Reading a Nanobody Interface with a DUF2218 Protein

A lone tryptophan sits in a loop near the end of our target, a DUF2218 domain-containing protein from Rhodobacterales. It belongs to a largely helical site that mixes charged, polar and hydrophobic side chains. What should a nanobody offer such a surface? Every structure and every verdict on binding here is a prediction drawn from a modeled interface, not a measurement.

The target sequence, possibly one domain of the protein, is: MKKTGKAKMLVANPSQDDTSRTETKFRSVRAAGYLATMANHFSRKIEVTEVEGALHLQFICGLAVLRVSENTLHIRIEGPSKEEMQQTCQVVESHLLRFAFREEPEPPVWCDL

The starting nanobody is: EVQLLESGGGEVQPGGSLRLSCAASGFLFAFYDMSWYRQAPGKQREWVSTITDDGDTNYAESVKGRFTISRDNAKNTLYLQMSSLRAEDTAVYYCATKVPKKEGGRRVRVQYWGQGTLVTVKP

Predicted starting complex, target first:
């Protein structure tokens, strides 16, 4: 059997396997419309799936999960490194702001998890 | 970091042709609109052409029918095919794109430029 139960499953220093995650909320009465526009636009280039009301955008370097609740578009981004997460975040944010341009939106504030 | 590197400029006779390239790195090229701009000596930088991430194209009136913008997403490269060149096309040509950049606690869409490539159409 392996060595004792050292905290190798719990508190080992982060490895290359640690997923970087960030999230934001974008409030708009048009949130459902932006979600649909995102789905249609990205389906031409990447795998787009819907799982229990959440849109999954599978980028080569990360995953974006989008959901609408109460006139709010909730967005979570993850990637295998901080850089890859940020590149994925850049794409999702730039397209959201493009689609929402009539609202003159402020860029959303992201919270790293 | 975002980098845009133009090439393919040079001297050409009136009526000639030239193809410009722009190698891009530091962002997911396939998902961003890409543009060409140009700046003649003593003039303001002016828009030439844009190709969207979906491949739709638009052109300044002065170059319609003579210039063709294209992209190769597999090579992260933007192109400008120029034909029927005129003296008024003499300029430094710039590749450009807008990509979000962190500034303070927020991301702001920033327009990035290459260093430019000179096109000279001889008299």
């Amino acid at each position: 059997m392996k060595k004792t139960g050292k905290a190798k499953m719990l508190v080992a220093n982060p490895s290359q396997d640690d997923t970087s995650r960030t999230e934001t909320k974008f409030r708009s009465v048009r949130a459902a419309g932006y979600l649909a526009t995102m789905a249609n636009h990205f389906s031409r280039k990447i795998e787009v799936t819907e799982v229990e009301g959440a849109l999954h955008l599978q980028f080569i370097c990360g995953l974006a999960v989008l959901r609408v609740s109460e006139n709010t578009l909730h967005i979570r981004i993850e990637g295998p490194s901080k850089e890859e997460m940020q590149q994925t975040c850049q794409v999702v944010e730039s397209h959201l702001l493009r689609f929402a341009f009539r609202e003159e939106p402020e860029p959303p504030v992201w919270c790293d998890l | 970091e975002v980098q845009l590197l133009e090439s393919g400029g040079g001297e050409v006779q009136p009526g000639g042709s030239l193809r410009l390239s722009c190698a891009a790195s530091g962002f997911l090229f396939a998902f961003y609109d890409m543009s060409w701009y140009r700046q003649a000596p003593g003039k303001q930088r002016e828009w030439v052409s844009t190709i969207t991430d979906d491949g739709d194209t638009n052109y300044a009136e002065s170059v319609k029918g003579r210039f063709t913008i294209s992209r190769d997403n597999a090579k992260n490269t933007l192109y400008l095919q120029m034909s029927s060149l005129r003296a008024e096309d003499t300029a430094v040509y710039y590749c450009a794109t807008k990509v979000p950049k962190k500034e303070g606690g927020r991301r702001v869409r920033v327009q990035y430029w290459g260093q430019g490539t000179l096109v000279t159409v001889k008299p």

Numbering runs sequentially along each chain, not by an antibody scheme. Each candidate mutates the nanobody's binding loops (CDR1, CDR2 or CDR3), and is built on and compared with the best design so far.

Problem. In CDR1, F31 nestles among target residues F42, K45, I46, F59 and V91. What does F31A do?

Solution. Predicted affinity falls, and the candidate cannot be placed reliably on the target. A methyl group probably leaves empty much of the mostly hydrophobic pocket that the ring fills. We keep F31.

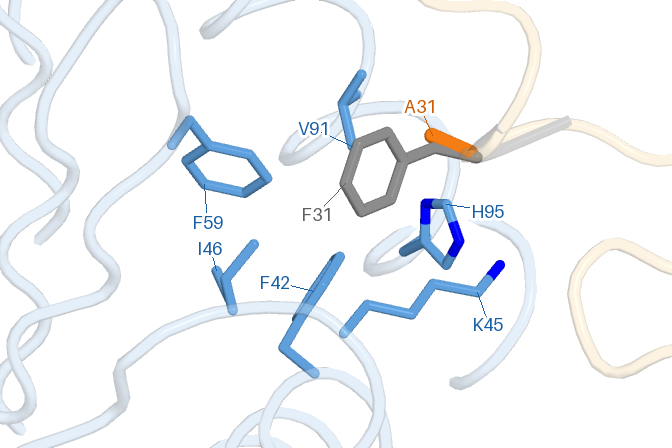
F31A is overlaid on the earlier pose near target F42, K45, I46, F59 and V91, with the old side chain gray, the new one orange and target residues blue. The close-ups each come from a single predicted structure, whose polar contacts are dashed; only those that persist from model to model count as bonds in the text.

Problem. L28, also in CDR1, rests against target C61, Q87 and V91. Does swapping it for its isomer, L28I, matter?

Solution. The mutation is computed to be unfavorable, with no dependable binding arrangement, so leucine stays. Isoleucine branches closer to the backbone, which suggests that shape counts here as well as hydrophobicity.

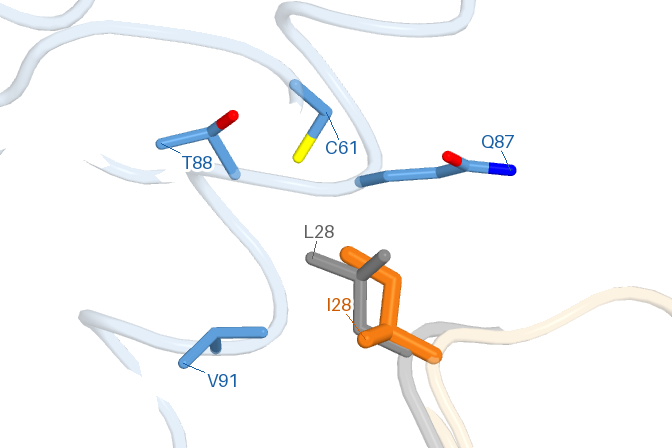
L28I is shown with target C61, Q87, T88 and V91.

Problem. Y32 in CDR1 lies against target V91 and hydrogen bonds to its backbone. What happens when Y32F removes the hydroxyl?

Solution. Predicted affinity rises, making this the best design so far. The hydrogen bond goes, but the ring now contacts target Q90 as well as V91. Perhaps that bond does not repay the cost of stripping water from the hydroxyl.

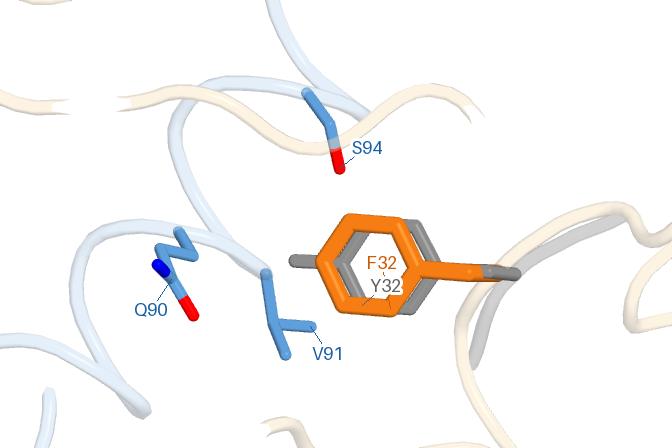
Y32F is shown with target Q90, V91 and S94.

Problem. The backbone of A30 in CDR1 hydrogen bonds to target K45. How does the larger side chain of A30L fare?

Solution. It scores about level, and alanine stays. Leucine preserves the bond and leans on target K45, which also gains a salt bridge from binder D54. These added contacts bring no evident benefit.

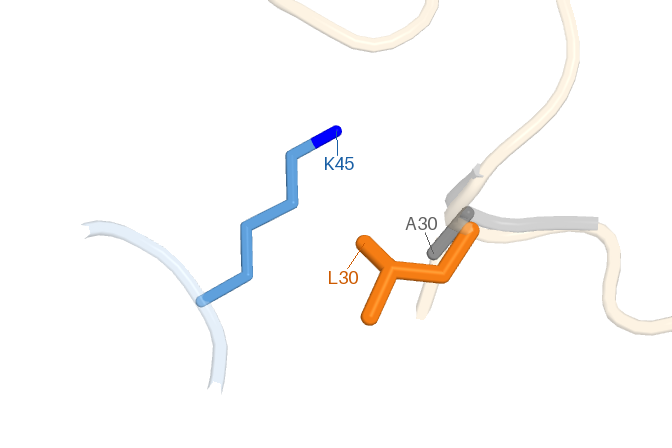
A30L appears beside target K45.

Problem. P100 in CDR3 sits against target Q90 and S94, with a backbone hydrogen bond to Q90. What follows from P100V?

Solution. The candidate scores far below the best design so far and is dropped. Its placement is uncertain, but valine's branch next to the backbone may fit poorly against the target helix.

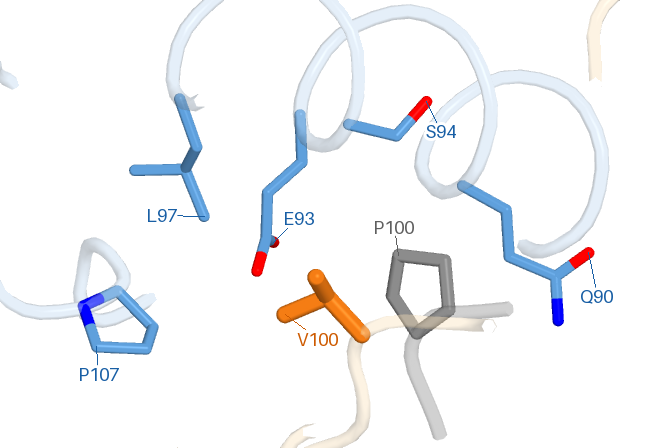
P100V is overlaid on the earlier pose near target Q90, E93 and S94.

Problem. K102 in CDR3 forms a salt bridge with target D112. What if K102L removes the charge?

Solution. Predicted affinity hardly moves, and we retain lysine. Leucine gives up the bridge and only grazes target Q86. The ion pair may be worth little, as is common where water competes for the charges.

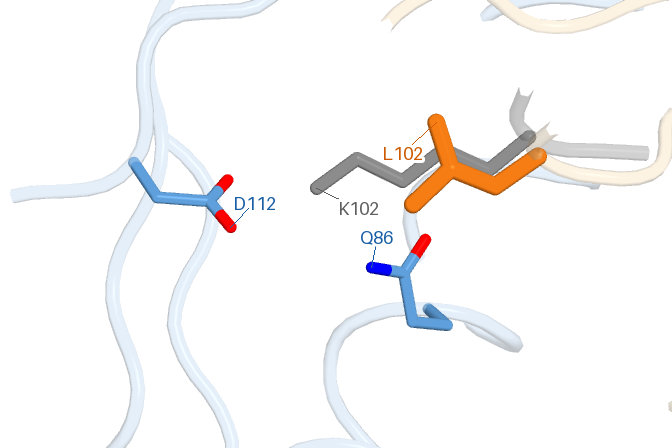
K102L is shown with target Q86 and D112.

Problem. F27 in CDR1 makes only glancing contact with target Q87 and Q90. What would you expect of F27S?

Solution. This candidate is expected to be a far weaker binder, has no trustworthy placement, and is set aside. The sparse contacts do not explain the loss. The ring may instead support the shape of CDR1.

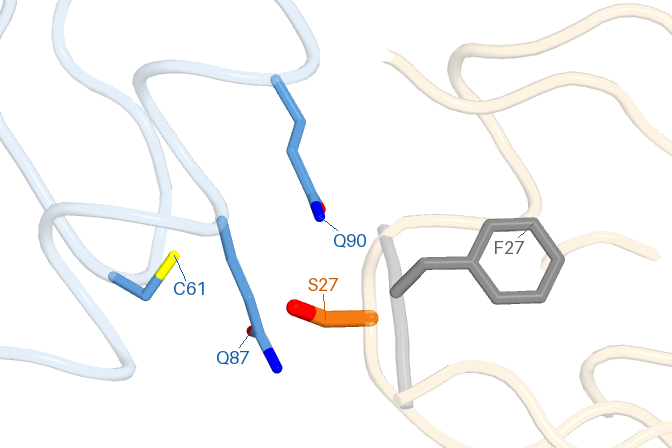
F27S is overlaid on the earlier pose near target C61, Q87 and Q90.

Problem. G105 in CDR3 shares a backbone-to-backbone hydrogen bond with the target's tryptophan, W110. What comes of adding a side chain with G105L?

Solution. The mutation is computed to be favorable and is carried forward with Y32F. Leucine settles against target V109, although the backbone bond is absent from this model. Covering that hydrophobic neighbor is the likely gain.

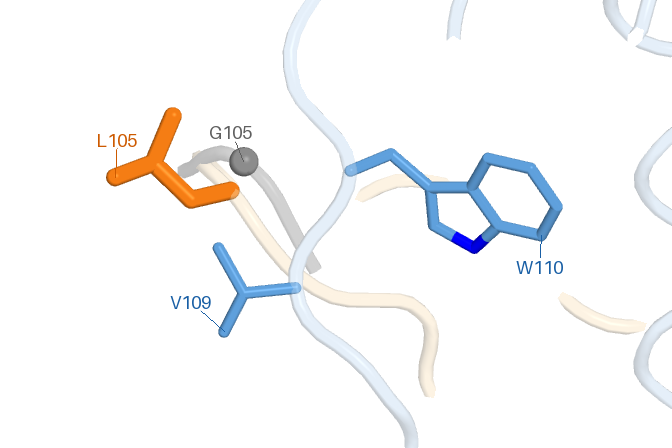
G105L appears beside target V109 and W110.

Problem. V99 in CDR3 presses against target Q90. How does the smaller, polar side chain of V99S compare?

Solution. It scores below the best design so far, so valine remains. Serine scarcely reaches target Q90, suggesting that nonpolar bulk against this glutamine is useful.

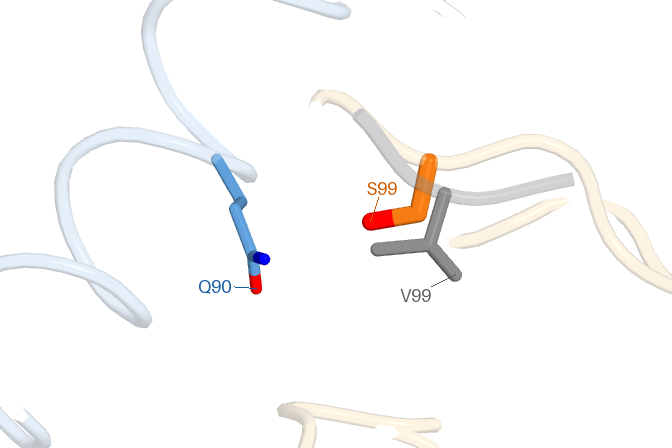
V99S appears beside target Q90.

Problem. Binder F31 occupies the pocket around target F42 and F59. In CDR2, D53 hydrogen bonds to target H41, H95 and, through its backbone, K45, and forms salt bridges with K45 and R98. What does F31A/D53Y do?

Solution. Predicted affinity falls steeply, no reliable complex emerges, and both mutations are discarded. F31A is already unfavorable alone. Losing an acid among basic residues may add to the damage, though tyrosine's share is not isolated.

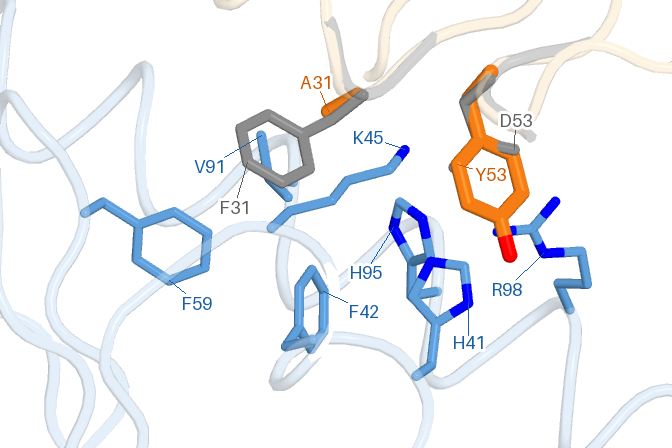
F31A/D53Y is overlaid on the earlier pose near target H41, F42, K45, F59, H95 and R98.

Problem. Consider binder F31 again, surrounded by target F42, K45, I46, F59 and V91. Where does F31S land?

Solution. It scores far below the best design so far, with its binding geometry unresolved, and F31 stays. Like alanine, serine is probably too small, and its hydroxyl is ill suited to oily surroundings.

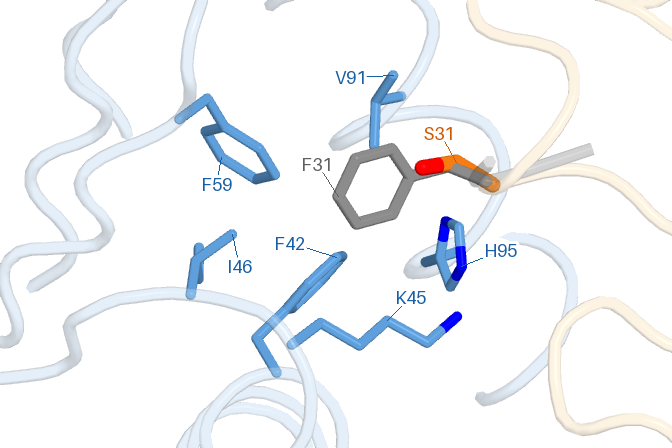
F31S is shown with target F42, K45, I46, F59 and V91.

Problem. Binder F32 now lies against target Q90 and V91. What happens when F32N puts a small amide there?

Solution. The mutation is computed to be strongly unfavorable and is rejected. No credible pose is available to inspect, but asparagine presumably cannot replace the ring's broad nonpolar face.

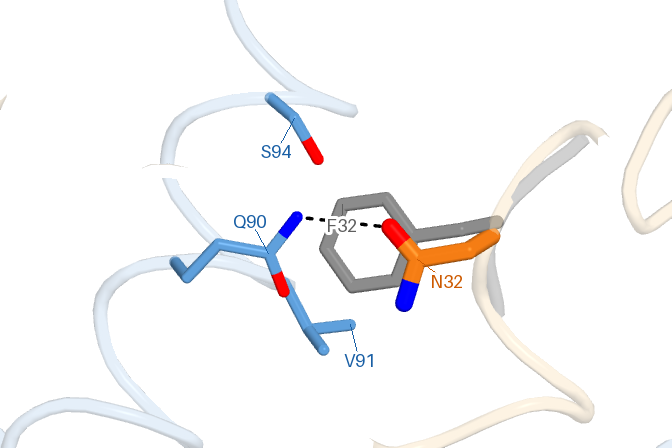
F32N is shown with target Q90, V91 and S94.

Problem. Binder F27 brushes target Q87 and Q90, while R106 in CDR3 now just reaches target P108. What is the effect of F27S/R106F?

Solution. We expect a much weaker binder, and with no settled placement either, neither mutation is kept. F27S alone could account for the loss, so we learn little about R106F except that it provides no rescue.

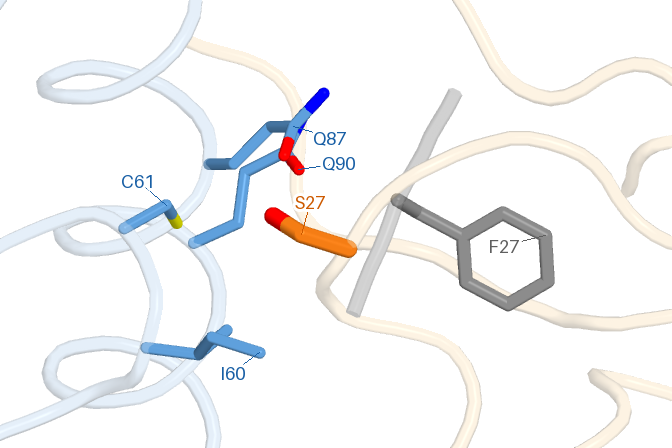
F27S is overlaid on the earlier pose near target I60, C61, Q87 and Q90.

Problem. Return to binder F32 and its partners, target Q90 and V91. How does a longer amide, F32Q, perform?

Solution. Predicted affinity falls sharply, the pose is uncertain, and phenylalanine stays. Both amides fare badly, which points to a need for an aromatic surface more than for hydrogen bonding.

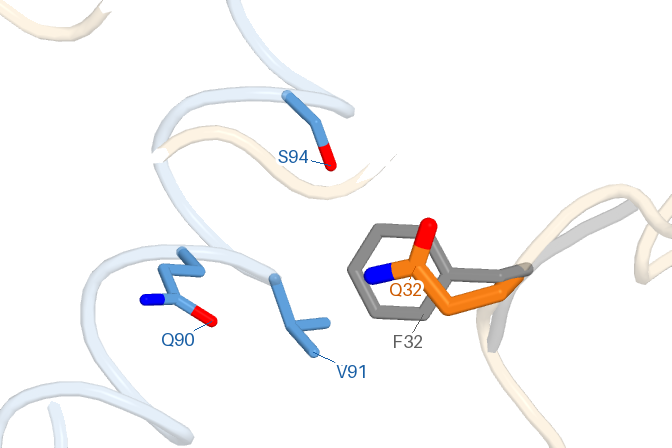
F32Q is shown with target Q90, V91 and S94.

Problem. Binder P100 still contacts target Q90 and S94 and bonds to Q90 through its backbone. What does P100V do now that the loop carries L105?

Solution. Again it scores far below the best design so far and is dropped. Valine touches target E93 in place of proline's contacts, while binder R107 leaves target C89 and meets W110. The loop seems to shift around valine at the expense of its hold on Q90.

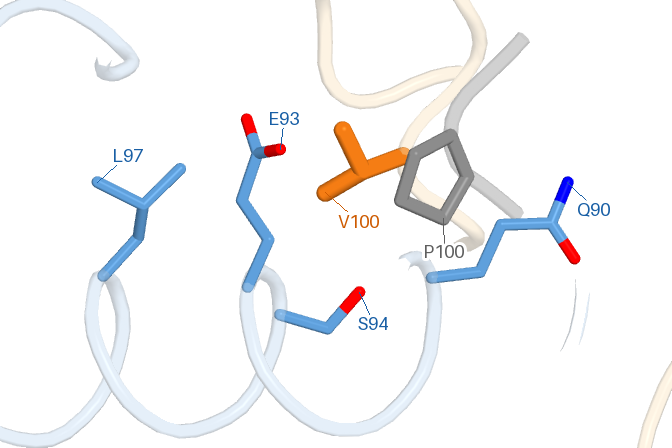
P100V is shown with target Q90, E93, S94 and L97.

Problem. Binder D53 engages target H41, K45, H95 and R98, and binder R106 skims target P108. What would you predict for D53L/R106Y?

Solution. The pair is computed to be highly unfavorable, yields no convincing complex, and is not retained. Leucine cannot make aspartate's salt bridges or side-chain hydrogen bonds, a plausible cause, but the two mutations cannot be judged separately.

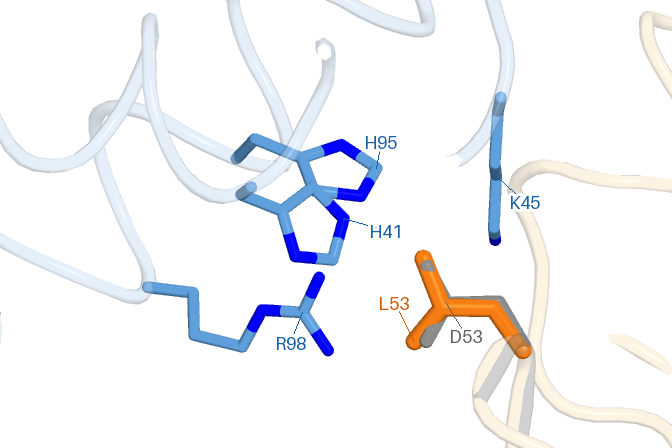
D53L is overlaid on the earlier pose near target H41, K45, H95 and R98.

Problem. R107 in CDR3 hydrogen bonds to target Q86, lies along C89 and E93, and forms a salt bridge with E93. What does R107F bring?

Solution. Predicted affinity rises greatly, and the mutation joins the best design so far. The ring fits against target C89, Q90, E93 and W110. Burying this patch apparently outweighs losing both arginine's polar bonds and the bridge from binder K102 to target D112.

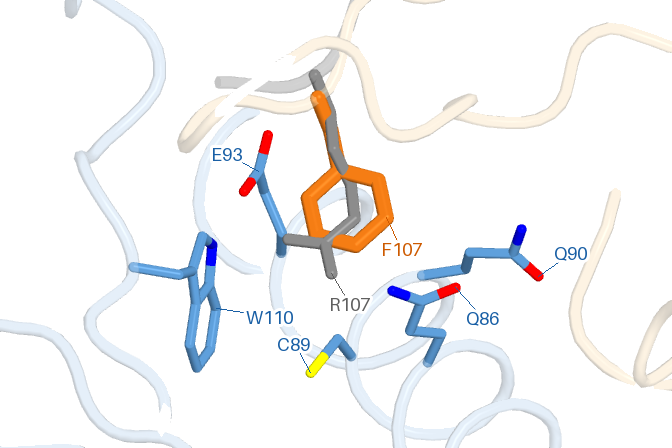
R107F is shown with target Q86, C89, Q90, E93 and W110.

Problem. Binder D53 hydrogen bonds to target H41 and H95 and pairs with K45 and R98, while binder P100 contacts target Q90 and S94. How does D53E/P100L fare?

Solution. It is expected to be a stronger binder, and both mutations are kept. Glutamate preserves the polar network and also rests against target K45 and H95. Leucine retains proline's contacts, including the backbone bond to target Q90, and adds E93, while binder F107 now reaches target Q86. Extra reach may help at either position, but neither mutation can take the credit alone.

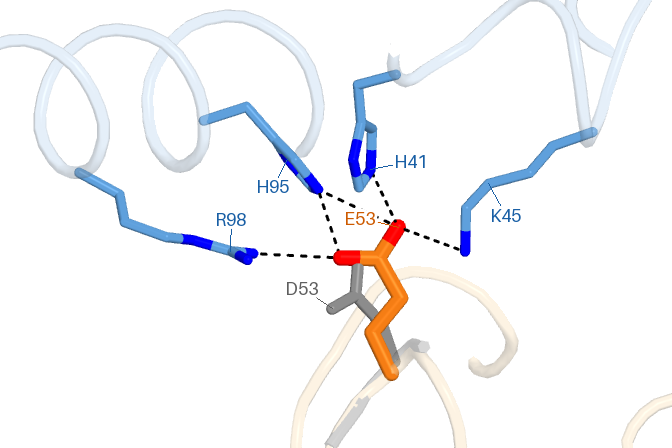
D53E is shown with target H41, K45, H95 and R98.

Problem. Binder L100 spans target Q90, E93 and S94, with its backbone bonded to Q90. What happens with L100V, one carbon smaller?

Solution. Predicted affinity falls a long way, no pose can be trusted, and leucine stays. Valine loses to both proline and leucine here, so its early branching is a likelier culprit than the absence of proline's rigidity.

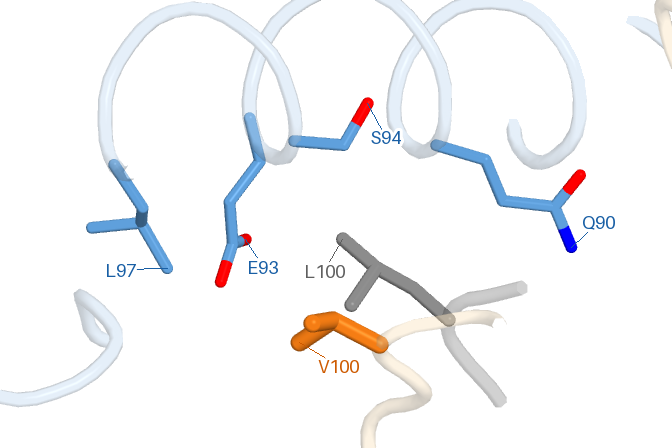
L100V is overlaid on the earlier pose near target Q90, E93, S94 and L97.

The best design overall carries Y32F/D53E/P100L/G105L/R107F. It scores far above the start, and its interface is modeled with confidence.

Its sequence is: EVQLLESGGGEVQPGGSLRLSCAASGFLFAFFDMSWYRQAPGKQREWVSTITEDGDTNYAESVKGRFTISRDNAKNTLYLQMSSLRAEDTAVYYCATKVLKKEGLRFVRVQYWGQGTLVTVKP

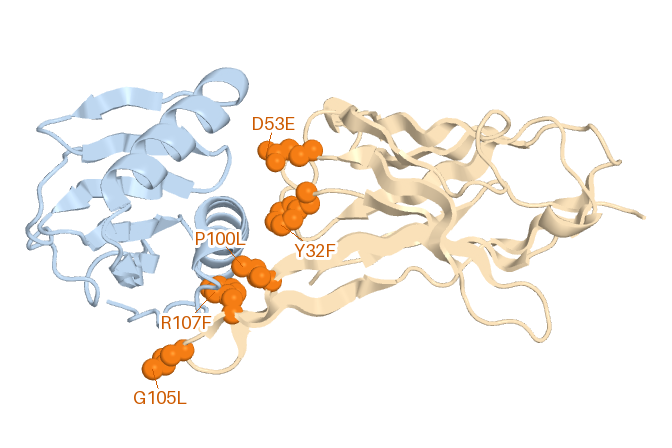
The final complex shows the target in pale blue and the binder in pale orange, with side chains that differ from the start as orange spheres.

So what does this target want from a binder? In CDR1, the predictions favor well-fitted hydrophobic side chains: F31 in the pocket formed by target F42, K45, I46, F59 and V91, with binder L28 and F32 also gathered around V91. They favor keeping binder F27 too, despite its light contact. In CDR2, they favor an acid at position 53, glutamate in the best design, facing target H41, K45, H95 and R98, although this position changes only alongside others.

In CDR3, the predictions favor nonpolar packing: V99 against target Q90, leucine or proline at binder position 100 with a backbone bond to that same glutamine, binder L105 on target V109, and binder F107 between the target's helix and W110. They argue against small or polar replacements at binder positions 27, 31, 32 and 99, and against isoleucine at 28 or valine at 100. Extra bulk at position 30 and the salt bridge from position 102 make little difference to predicted affinity.